User: What surface does this nanobody cover on its target, malonate decarboxylase holo-[acyl-carrier-protein] synthase from Pseudomonadota?

Target: MAPLRRHQLARLSTSGWAAVLGRPWDEQARECLAHWASHQLPLVVTRQPADSAASERLALGLPAPARWDKRRLALQVPHAAVLGLDEFPRLADVHDLLPPPAQGAISELLGRLDEGHATARVFGSYGWQAISGLDHVHAASDLDLSVTVEGVAHADAVARALASFESPRLRLDGELLFNDGSAVAWREWSEWRAGRSRAVLVKRLDGVCLQRDATWCERAEMTELGA

Starting binder: QLQLVESGGGLVQAGGSMRLSCAASGTDVVFWMGWHRQAPGKQRELVAKILGQTTKYDDSVKGRFTISRDNTKNTVYLQMNSLKVEDTAVYYCAATANVFSRETYWGQGTQVTVSS

Folding the sequences together gives this model.
Amino acid sequence: MAPLRRHQLARLSTSGWAAVLGRPWDEQARECLAHWASHQLPLVVTRQPADSAASERLALGLPAPARWDKRRLALQVPHAAVLGLDEFPRLADVHDLLPPPAQGAISELLGRLDEGHATARVFGSYGWQAISGLDHVHAASDLDLSVTVEGVAHADAVARALASFESPRLRLDGELLFNDGSAVAWREWSEWRAGRSRAVLVKRLDGVCLQRDATWCERAEMTELGA
Amino acid sequence: QLQLVESGGGLVQAGGSMRLSCAASGTDVVFWMGWHRQAPGKQRELVAKILGQTTKYDDSVKGRFTISRDNTKNTVYLQMNSLKVEDTAVYYCAATANVFSRETYWGQGTQVTVSS
């Protein structure tokens, strides 16, 4: 099994969905979950509570579209209910969903990221609209990117590419994703690297912590689904 | 397997209007669905596509063509107004079932002929 990580997409088995739908839900949540089940739509791997490993359960989220008031549904499923893990869509695959005035600048950004050997994936409202086909995006929605990086020099280069993006109709947000599954907001990374901030918030599967050391260190240990 | 069935098309005078329909069967389309067209001797080109409430149009048809989707049916429509002779082409319905698929499904095409 591939290592488990925040912001992966989890697909449930038919029996997994049946178990979820058999729980007590209000009418709105039940309707949303039934739609997800009938279309075999994925859920997102969220932060795992401290007792998740002992219970062999996976914490998952569903950010609902406007049709269900953009509710954020949280649920836990047994590891056995998960058929597989996938990634959010690549930025190139959602390009045409973006506001037209921003599309040229995004094409330029894609070129820079490709030159730097970095893959950008879209989570947040644009990612979910591409996945579900329903309206998650609103006029003020940010473009949330997760960009994989291989160490400090690569992270610096990617953050510079992201900082060069400008568009009047689209704010670029998101994270640098390191090989150990740690994620750092790219703006916070830039501030920390420039010495303008003494610490940077690091998000991991099991929680968040502050990195205060000037030297970045990756952790070796990773959590696997079904391990 | 996804199957696309177009309807509409035919002969219309310049300045006139026409509506095309495309119904998908076999599976729901949760990603882009829309139309391409191919004039004689030219490559197939995008006309319009829709995903949720998001639409995209070729510049040559903006303001004249409107794509819409029936939420109760897996069907999209292309309303073509102020038709020009250069709009004459075979119009093909196209769909990608989900964002992760690279496979495009095509209808058989419907002829639209705009006479001067």

Model: Mostly helices and loops, where hydrophobic side chains lie among charged ones. The structures and binding effects described here are computed, not measured. Numbering runs sequentially along each chain, without an antibody scheme. Each mutant is compared with the parent sequence, the best design so far.

User: In CDR3, Arg102 sits near the target's like-charged Arg90. Tell me what p.Arg102Tyr does to affinity.

Model: Lowers it sharply in the prediction, leaving no reliable pose. Arginine apparently offers something that outweighs the repulsion.

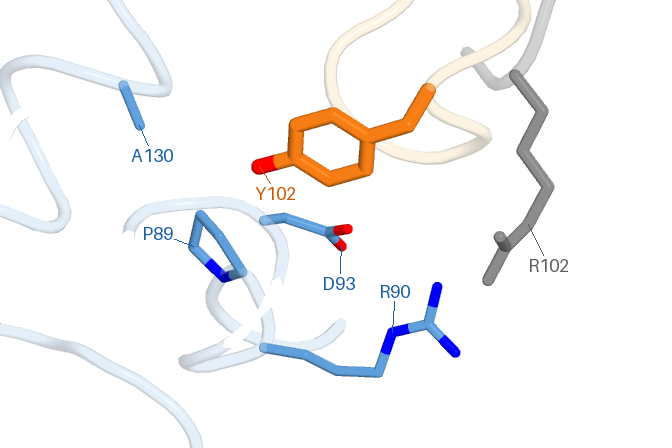
The p.Arg102Tyr site, with the old side chain gray, the new one orange, and target Arg90 and Asp93 blue. Here and below, any dashes link polar atoms that lie close in one sampled model; the text goes by what most predictions agree on, which may be fewer bonds.

User: In CDR1, Phe31 rests on target Ala130. Briefly: p.Phe31Ser and binding?

Model: Improves it, as modelled, making this the parent sequence. Serine has no stable contact, so the contacts don't explain the gain.

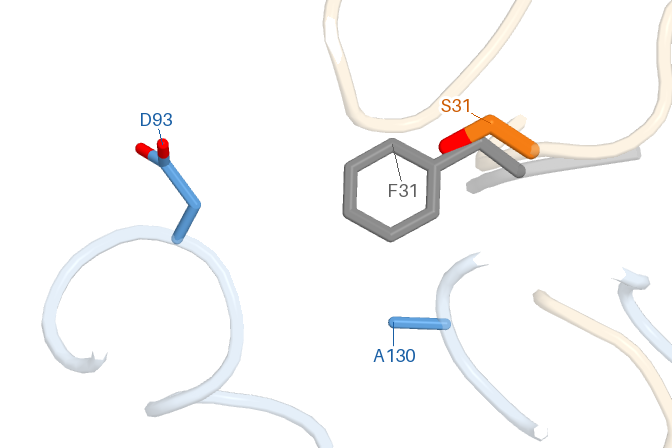
Replacement p.Phe31Ser beside target Asp93 and Ala130.

User: Trp32 in CDR1 lies against target Asp96 and Leu97. Is p.Trp32Tyr neutral?

Model: No, it's predicted to be very detrimental. No dependable pose emerges; perhaps the smaller ring cannot cover both residues.

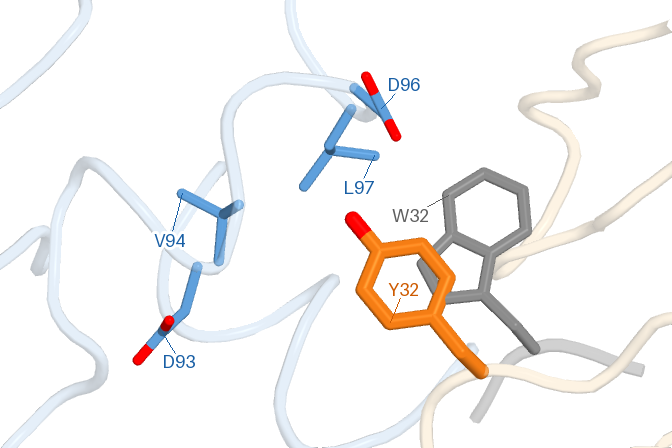
Replacement p.Trp32Tyr beside target Asp96 and Leu97.

User: Take p.Trp32Gln/p.Phe100Val/p.Arg102Glu. Besides that tryptophan, it changes CDR3's Phe100, touching target Leu9, Pro89 and Ile131, and Arg102, now salt-bridged to target Asp93. Does the binder attach better?

Model: No, it's expected to attach far less well, with no trustworthy placement. Losing aromatic surface or reversing the charge could be responsible.

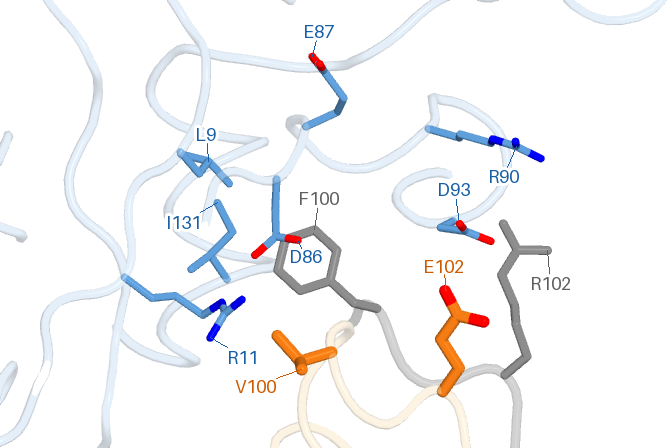
Replacements p.Phe100Val/p.Arg102Glu laid onto the earlier pose, with target Leu9, Arg90, Asp93 and Ile131.

User: Lys49 in CDR2 presses against target Asp96 and forms a salt bridge with it. What does p.Lys49Arg do to affinity?

Model: Lowers predicted affinity. The bridge survives, but neither this residue nor binder Lys56 still packs against that aspartate, suggesting the broader arginine fits poorly.

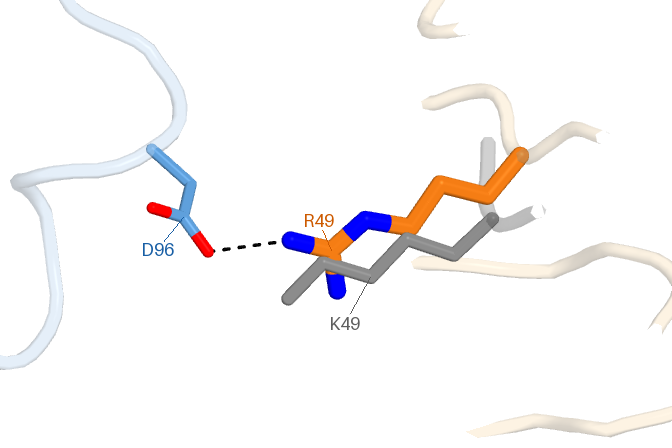
Replacement p.Lys49Arg beside target Asp96.

User: CDR1's Val30 grazes target His39 and residues 131 to 133. In CDR2, Leu51 touches target Leu97 and Gly133, and Gln53 hydrogen-bonds to target Asp135. Briefly: p.Val30Leu/p.Leu51Asn/p.Gln53Gly and binding?

Model: Improves it in the prediction, and all three enter the parent sequence. Leu30 meets target His39, while Asn51 keeps target Leu97. The binder's backbone hydrogen-bonds from Leu30 and Gly52 to target Gly133, from Asn51 to target Gln129, and from Gly53 to target Asp135. A closer backbone fit may help, though this mutant isolates no single replacement.

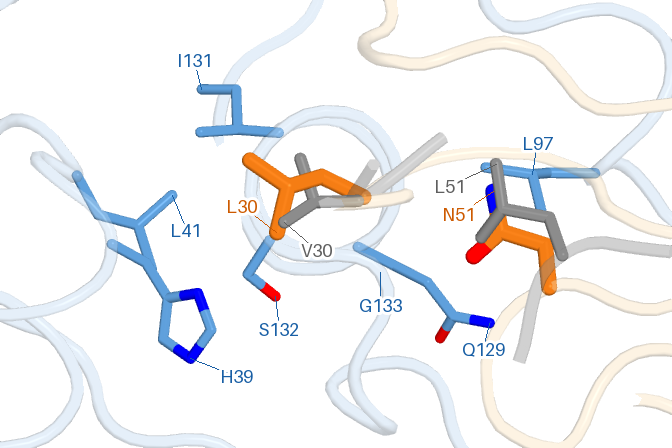
Replacements p.Val30Leu/p.Leu51Asn with target His39, Leu97, Gln129 and Gly133.

User: Val99 in CDR3 nestles against target Pro89, Ala130 and Ile131. Is p.Val99Arg neutral?

Model: No, the computed effect is severely detrimental. The binder shifts, arginine ends up near target Arg11, and Asp28 and Leu30 lose their hold on target His39. The hydrophobic patch probably cannot house a long, charged side chain.

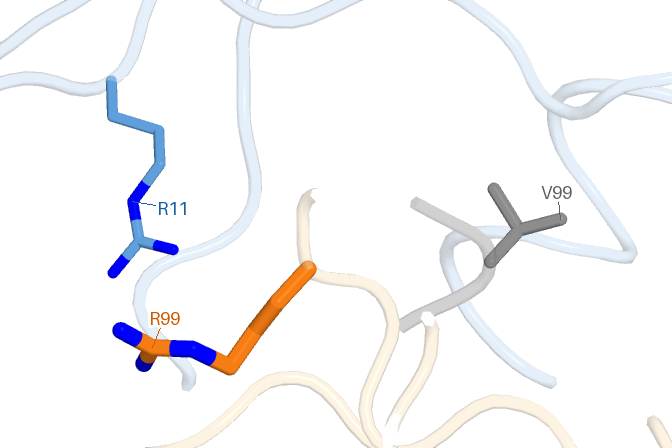
Replacement p.Val99Arg near target Arg11, with the old binder laid onto the new pose.

User: Asn51 and its CDR2 neighbor Thr54 both contact target Leu97 and Gln129, and Val99 occupies that patch. After p.Asn51Arg/p.Thr54Ser/p.Val99Ile, is attachment better?

Model: No, predicted attachment is far weaker, and the pose is uncertain. Crowding by arginine or isoleucine is plausible, as is missing threonine's methyl group.

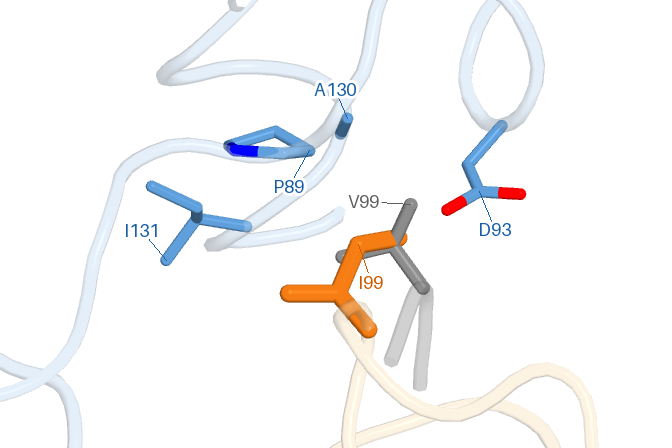
Replacement p.Val99Ile with target Pro89, Ala130 and Ile131.

User: Asp28 in CDR1 touches and hydrogen-bonds to target His39. Tell me what p.Asp28Tyr does to affinity.

Model: Lowers it, as modelled. Tyrosine only brushes the histidine, and Leu30 loses target His39 and Gly133. New contacts, including Val29 against target Leu41, apparently don't compensate.

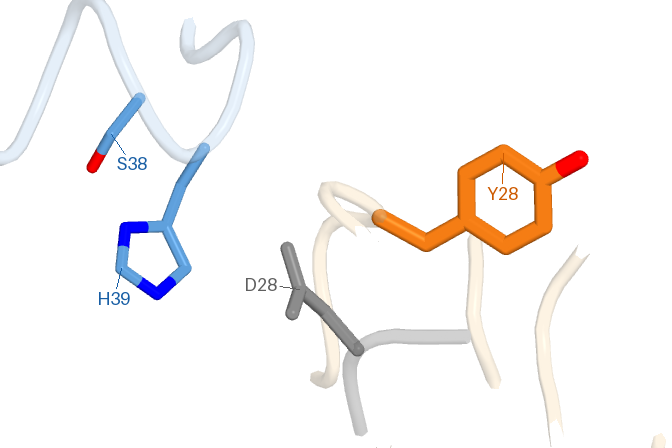
Replacement p.Asp28Tyr beside target Ser38 and His39.

User: Asn51 leans on target Leu97, while Val99 and Phe100 share target Pro89 and Ile131. Briefly: p.Asn51Ser/p.Val99Ile/p.Phe100Asn and binding?

Model: Impairs predicted binding greatly, with no credible pose. Putting a polar amide in place of the ring may weaken hydrophobic packing, but the other replacements could matter too.

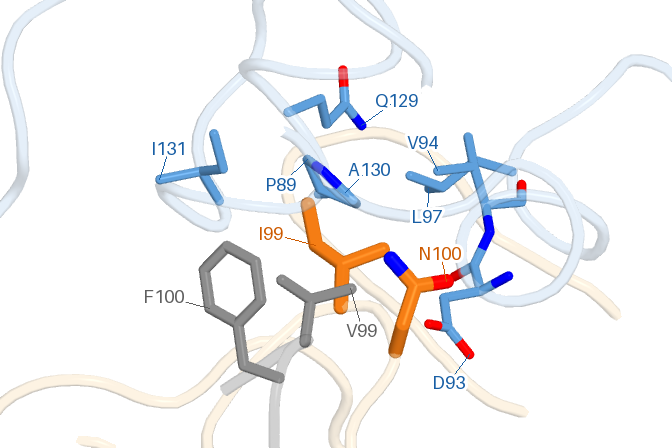
Replacements p.Val99Ile/p.Phe100Asn laid onto the earlier pose, with target Pro89, Ala130 and Ile131.

User: Lys56 in CDR2 forms a salt bridge with target Asp96. Is p.Lys56His neutral?

Model: Yes, about neutral in the prediction, so the parent sequence keeps lysine. Histidine makes no lasting contact; binder Lys49 may be partner enough for the aspartate.

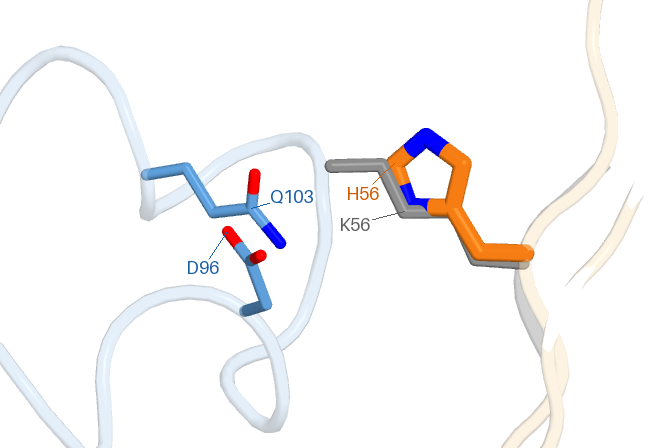
Replacement p.Lys56His with target Asp96 and Gln103.

User: Trp32 still covers target Asp96 and Leu97. Does the binder attach better after p.Trp32Pro?

Model: No, it's modelled as attaching far less well, without a settled pose. Proline removes the broad ring and may also distort the backbone.

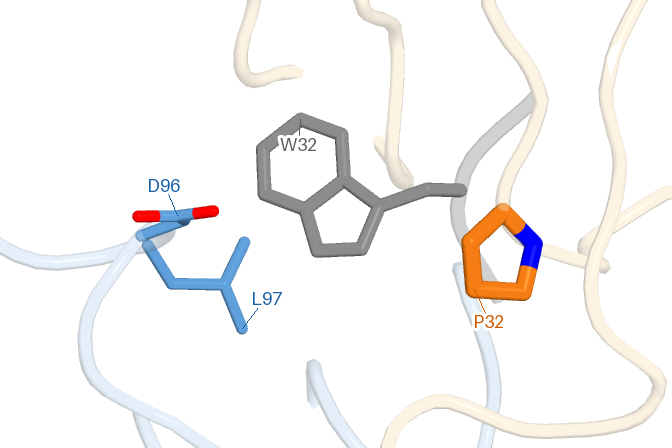
Replacement p.Trp32Pro laid onto the earlier pose, with target Asp96 and Leu97.

User: Ser31 has no consistent partner on the target. What does p.Ser31Phe do to affinity?

Model: Raises predicted affinity, so phenylalanine returns to the parent sequence. It meets target Ala130 again, while Leu30 stops packing against target His39. Since the opposite swap helps in the starting design, the preference probably depends on the replacements at binder positions 30, 51 and 53.

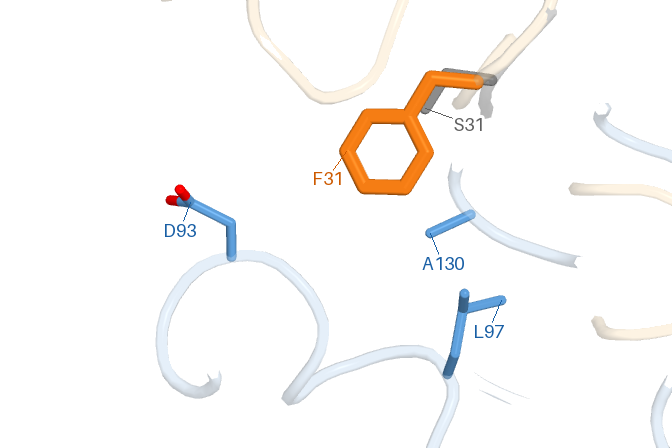
Replacement p.Ser31Phe with target Asp93, Leu97 and Ala130.

User: Leu30 shares a backbone hydrogen bond with target Gly133. Briefly: p.Leu30Ile and binding?

Model: Impairs it, as computed. Isoleucine touches target His39 and Ser132 but loses that bond. Branching next to the backbone may fit poorly here.

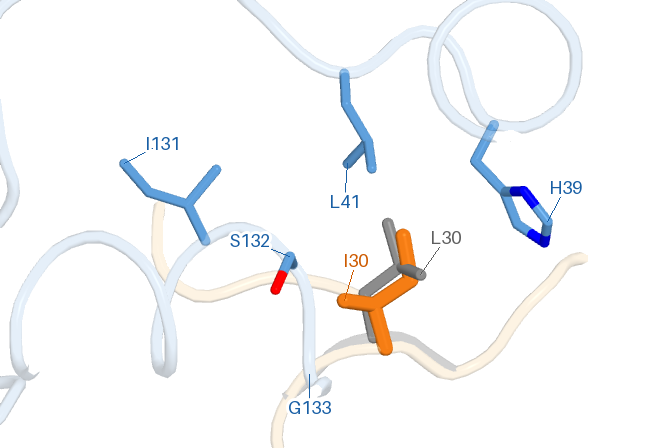
Replacement p.Leu30Ile with target His39, Ser132 and Gly133.

User: At the same leucine, bonded to target Gly133, is p.Leu30Val neutral?

Model: No, it's predicted to be strongly detrimental. The bond persists, so the contacts don't explain the drop. Valine branches like isoleucine, however, which suggests that leucine's shape matters.

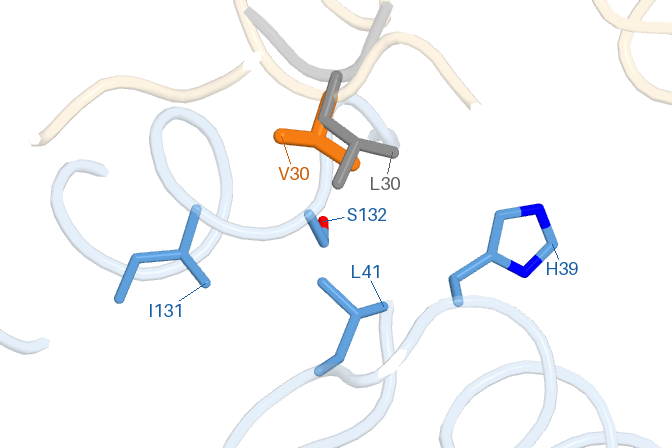
Replacement p.Leu30Val with target His39, Leu41, Ile131 and Ser132.

User: Asn51 touches target Leu97 and bonds through its backbone to target Gln129. After p.Asn51Gln, is attachment better?

Model: No, expected attachment is much weaker. Glutamine still contacts both, now bonding to the backbone of target Gln129, but Leu30 and Gly52 lose their bonds to target Gly133. The extra length may push both loops out of position.

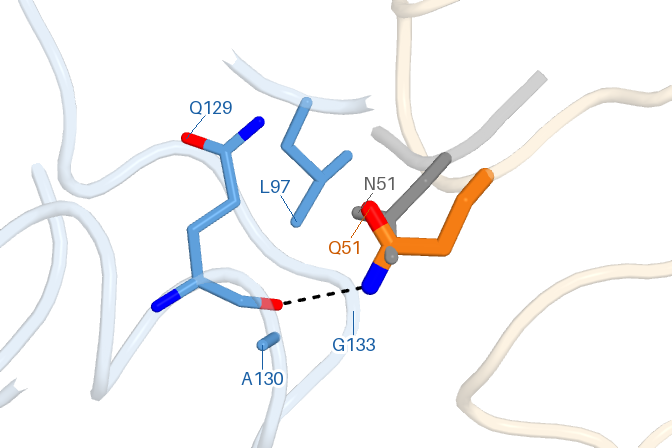
Replacement p.Asn51Gln with target Leu97, Gln129 and Gly133.

User: With Asn51 on target Leu97, and Val99 and Phe100 on target Pro89 and Ile131, what does p.Asn51Arg/p.Val99Ile/p.Phe100Tyr do to affinity?

Model: Lowers it steeply in the prediction, and no convincing pose remains. All three add bulk, so crowding is possible. Every mutant containing p.Val99Ile fares badly, but that replacement never appears alone.

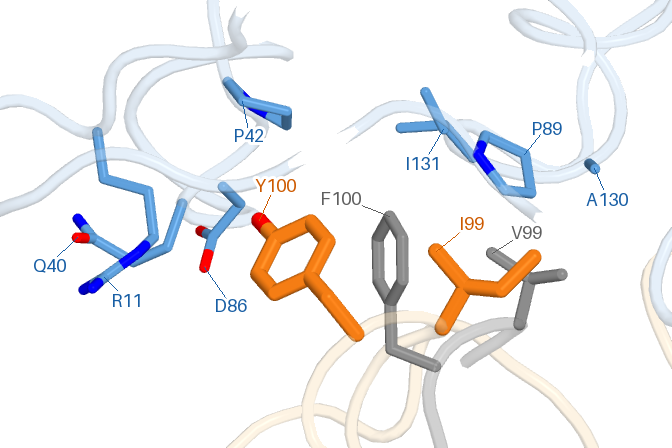
Replacements p.Val99Ile/p.Phe100Tyr with target Pro89, Ala130 and Ile131.

User: Which design ranks highest overall?

Model: The one carrying p.Val30Leu/p.Leu51Asn/p.Gln53Gly, predicted to bind far better than the start.

Its sequence: QLQLVESGGGLVQAGGSMRLSCAASGTDVLFWMGWHRQAPGKQRELVAKINGGTTKYDDSVKGRFTISRDNTKNTVYLQMNSLKVEDTAVYYCAATANVFSRETYWGQGTQVTVSS

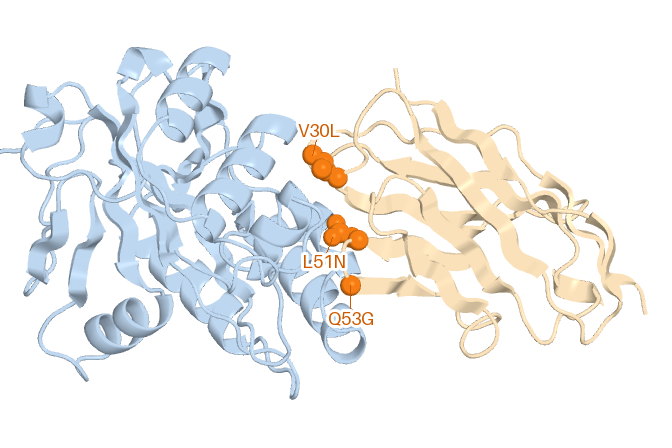
The whole final complex, with the target pale blue, the binder pale orange, and side chains differing from the start as orange spheres.

User: What does this target want from a binder?

Model: The predictions favor a hydrophobic core to the interface: broad Trp32 over target Asp96 and Leu97, with compact Val99 and aromatic Phe100 on target Pro89 and Ile131. Around it, they favor Asp28 bonding to target His39, Lys49 pairing with target Asp96, and arginine over tyrosine at binder position 102. Binder Lys56 tolerates histidine.

They also favor backbone hydrogen bonds to target Gln129, Gly133 and Asp135, as seen with binder Leu30, Asn51, Gly52 and Gly53. In that setting, phenylalanine beats serine at binder position 31.

In the binder, they argue against tyrosine at 28, valine or isoleucine at 30, smaller residues at 32, arginine at 49 or 99, and lengthening Asn51.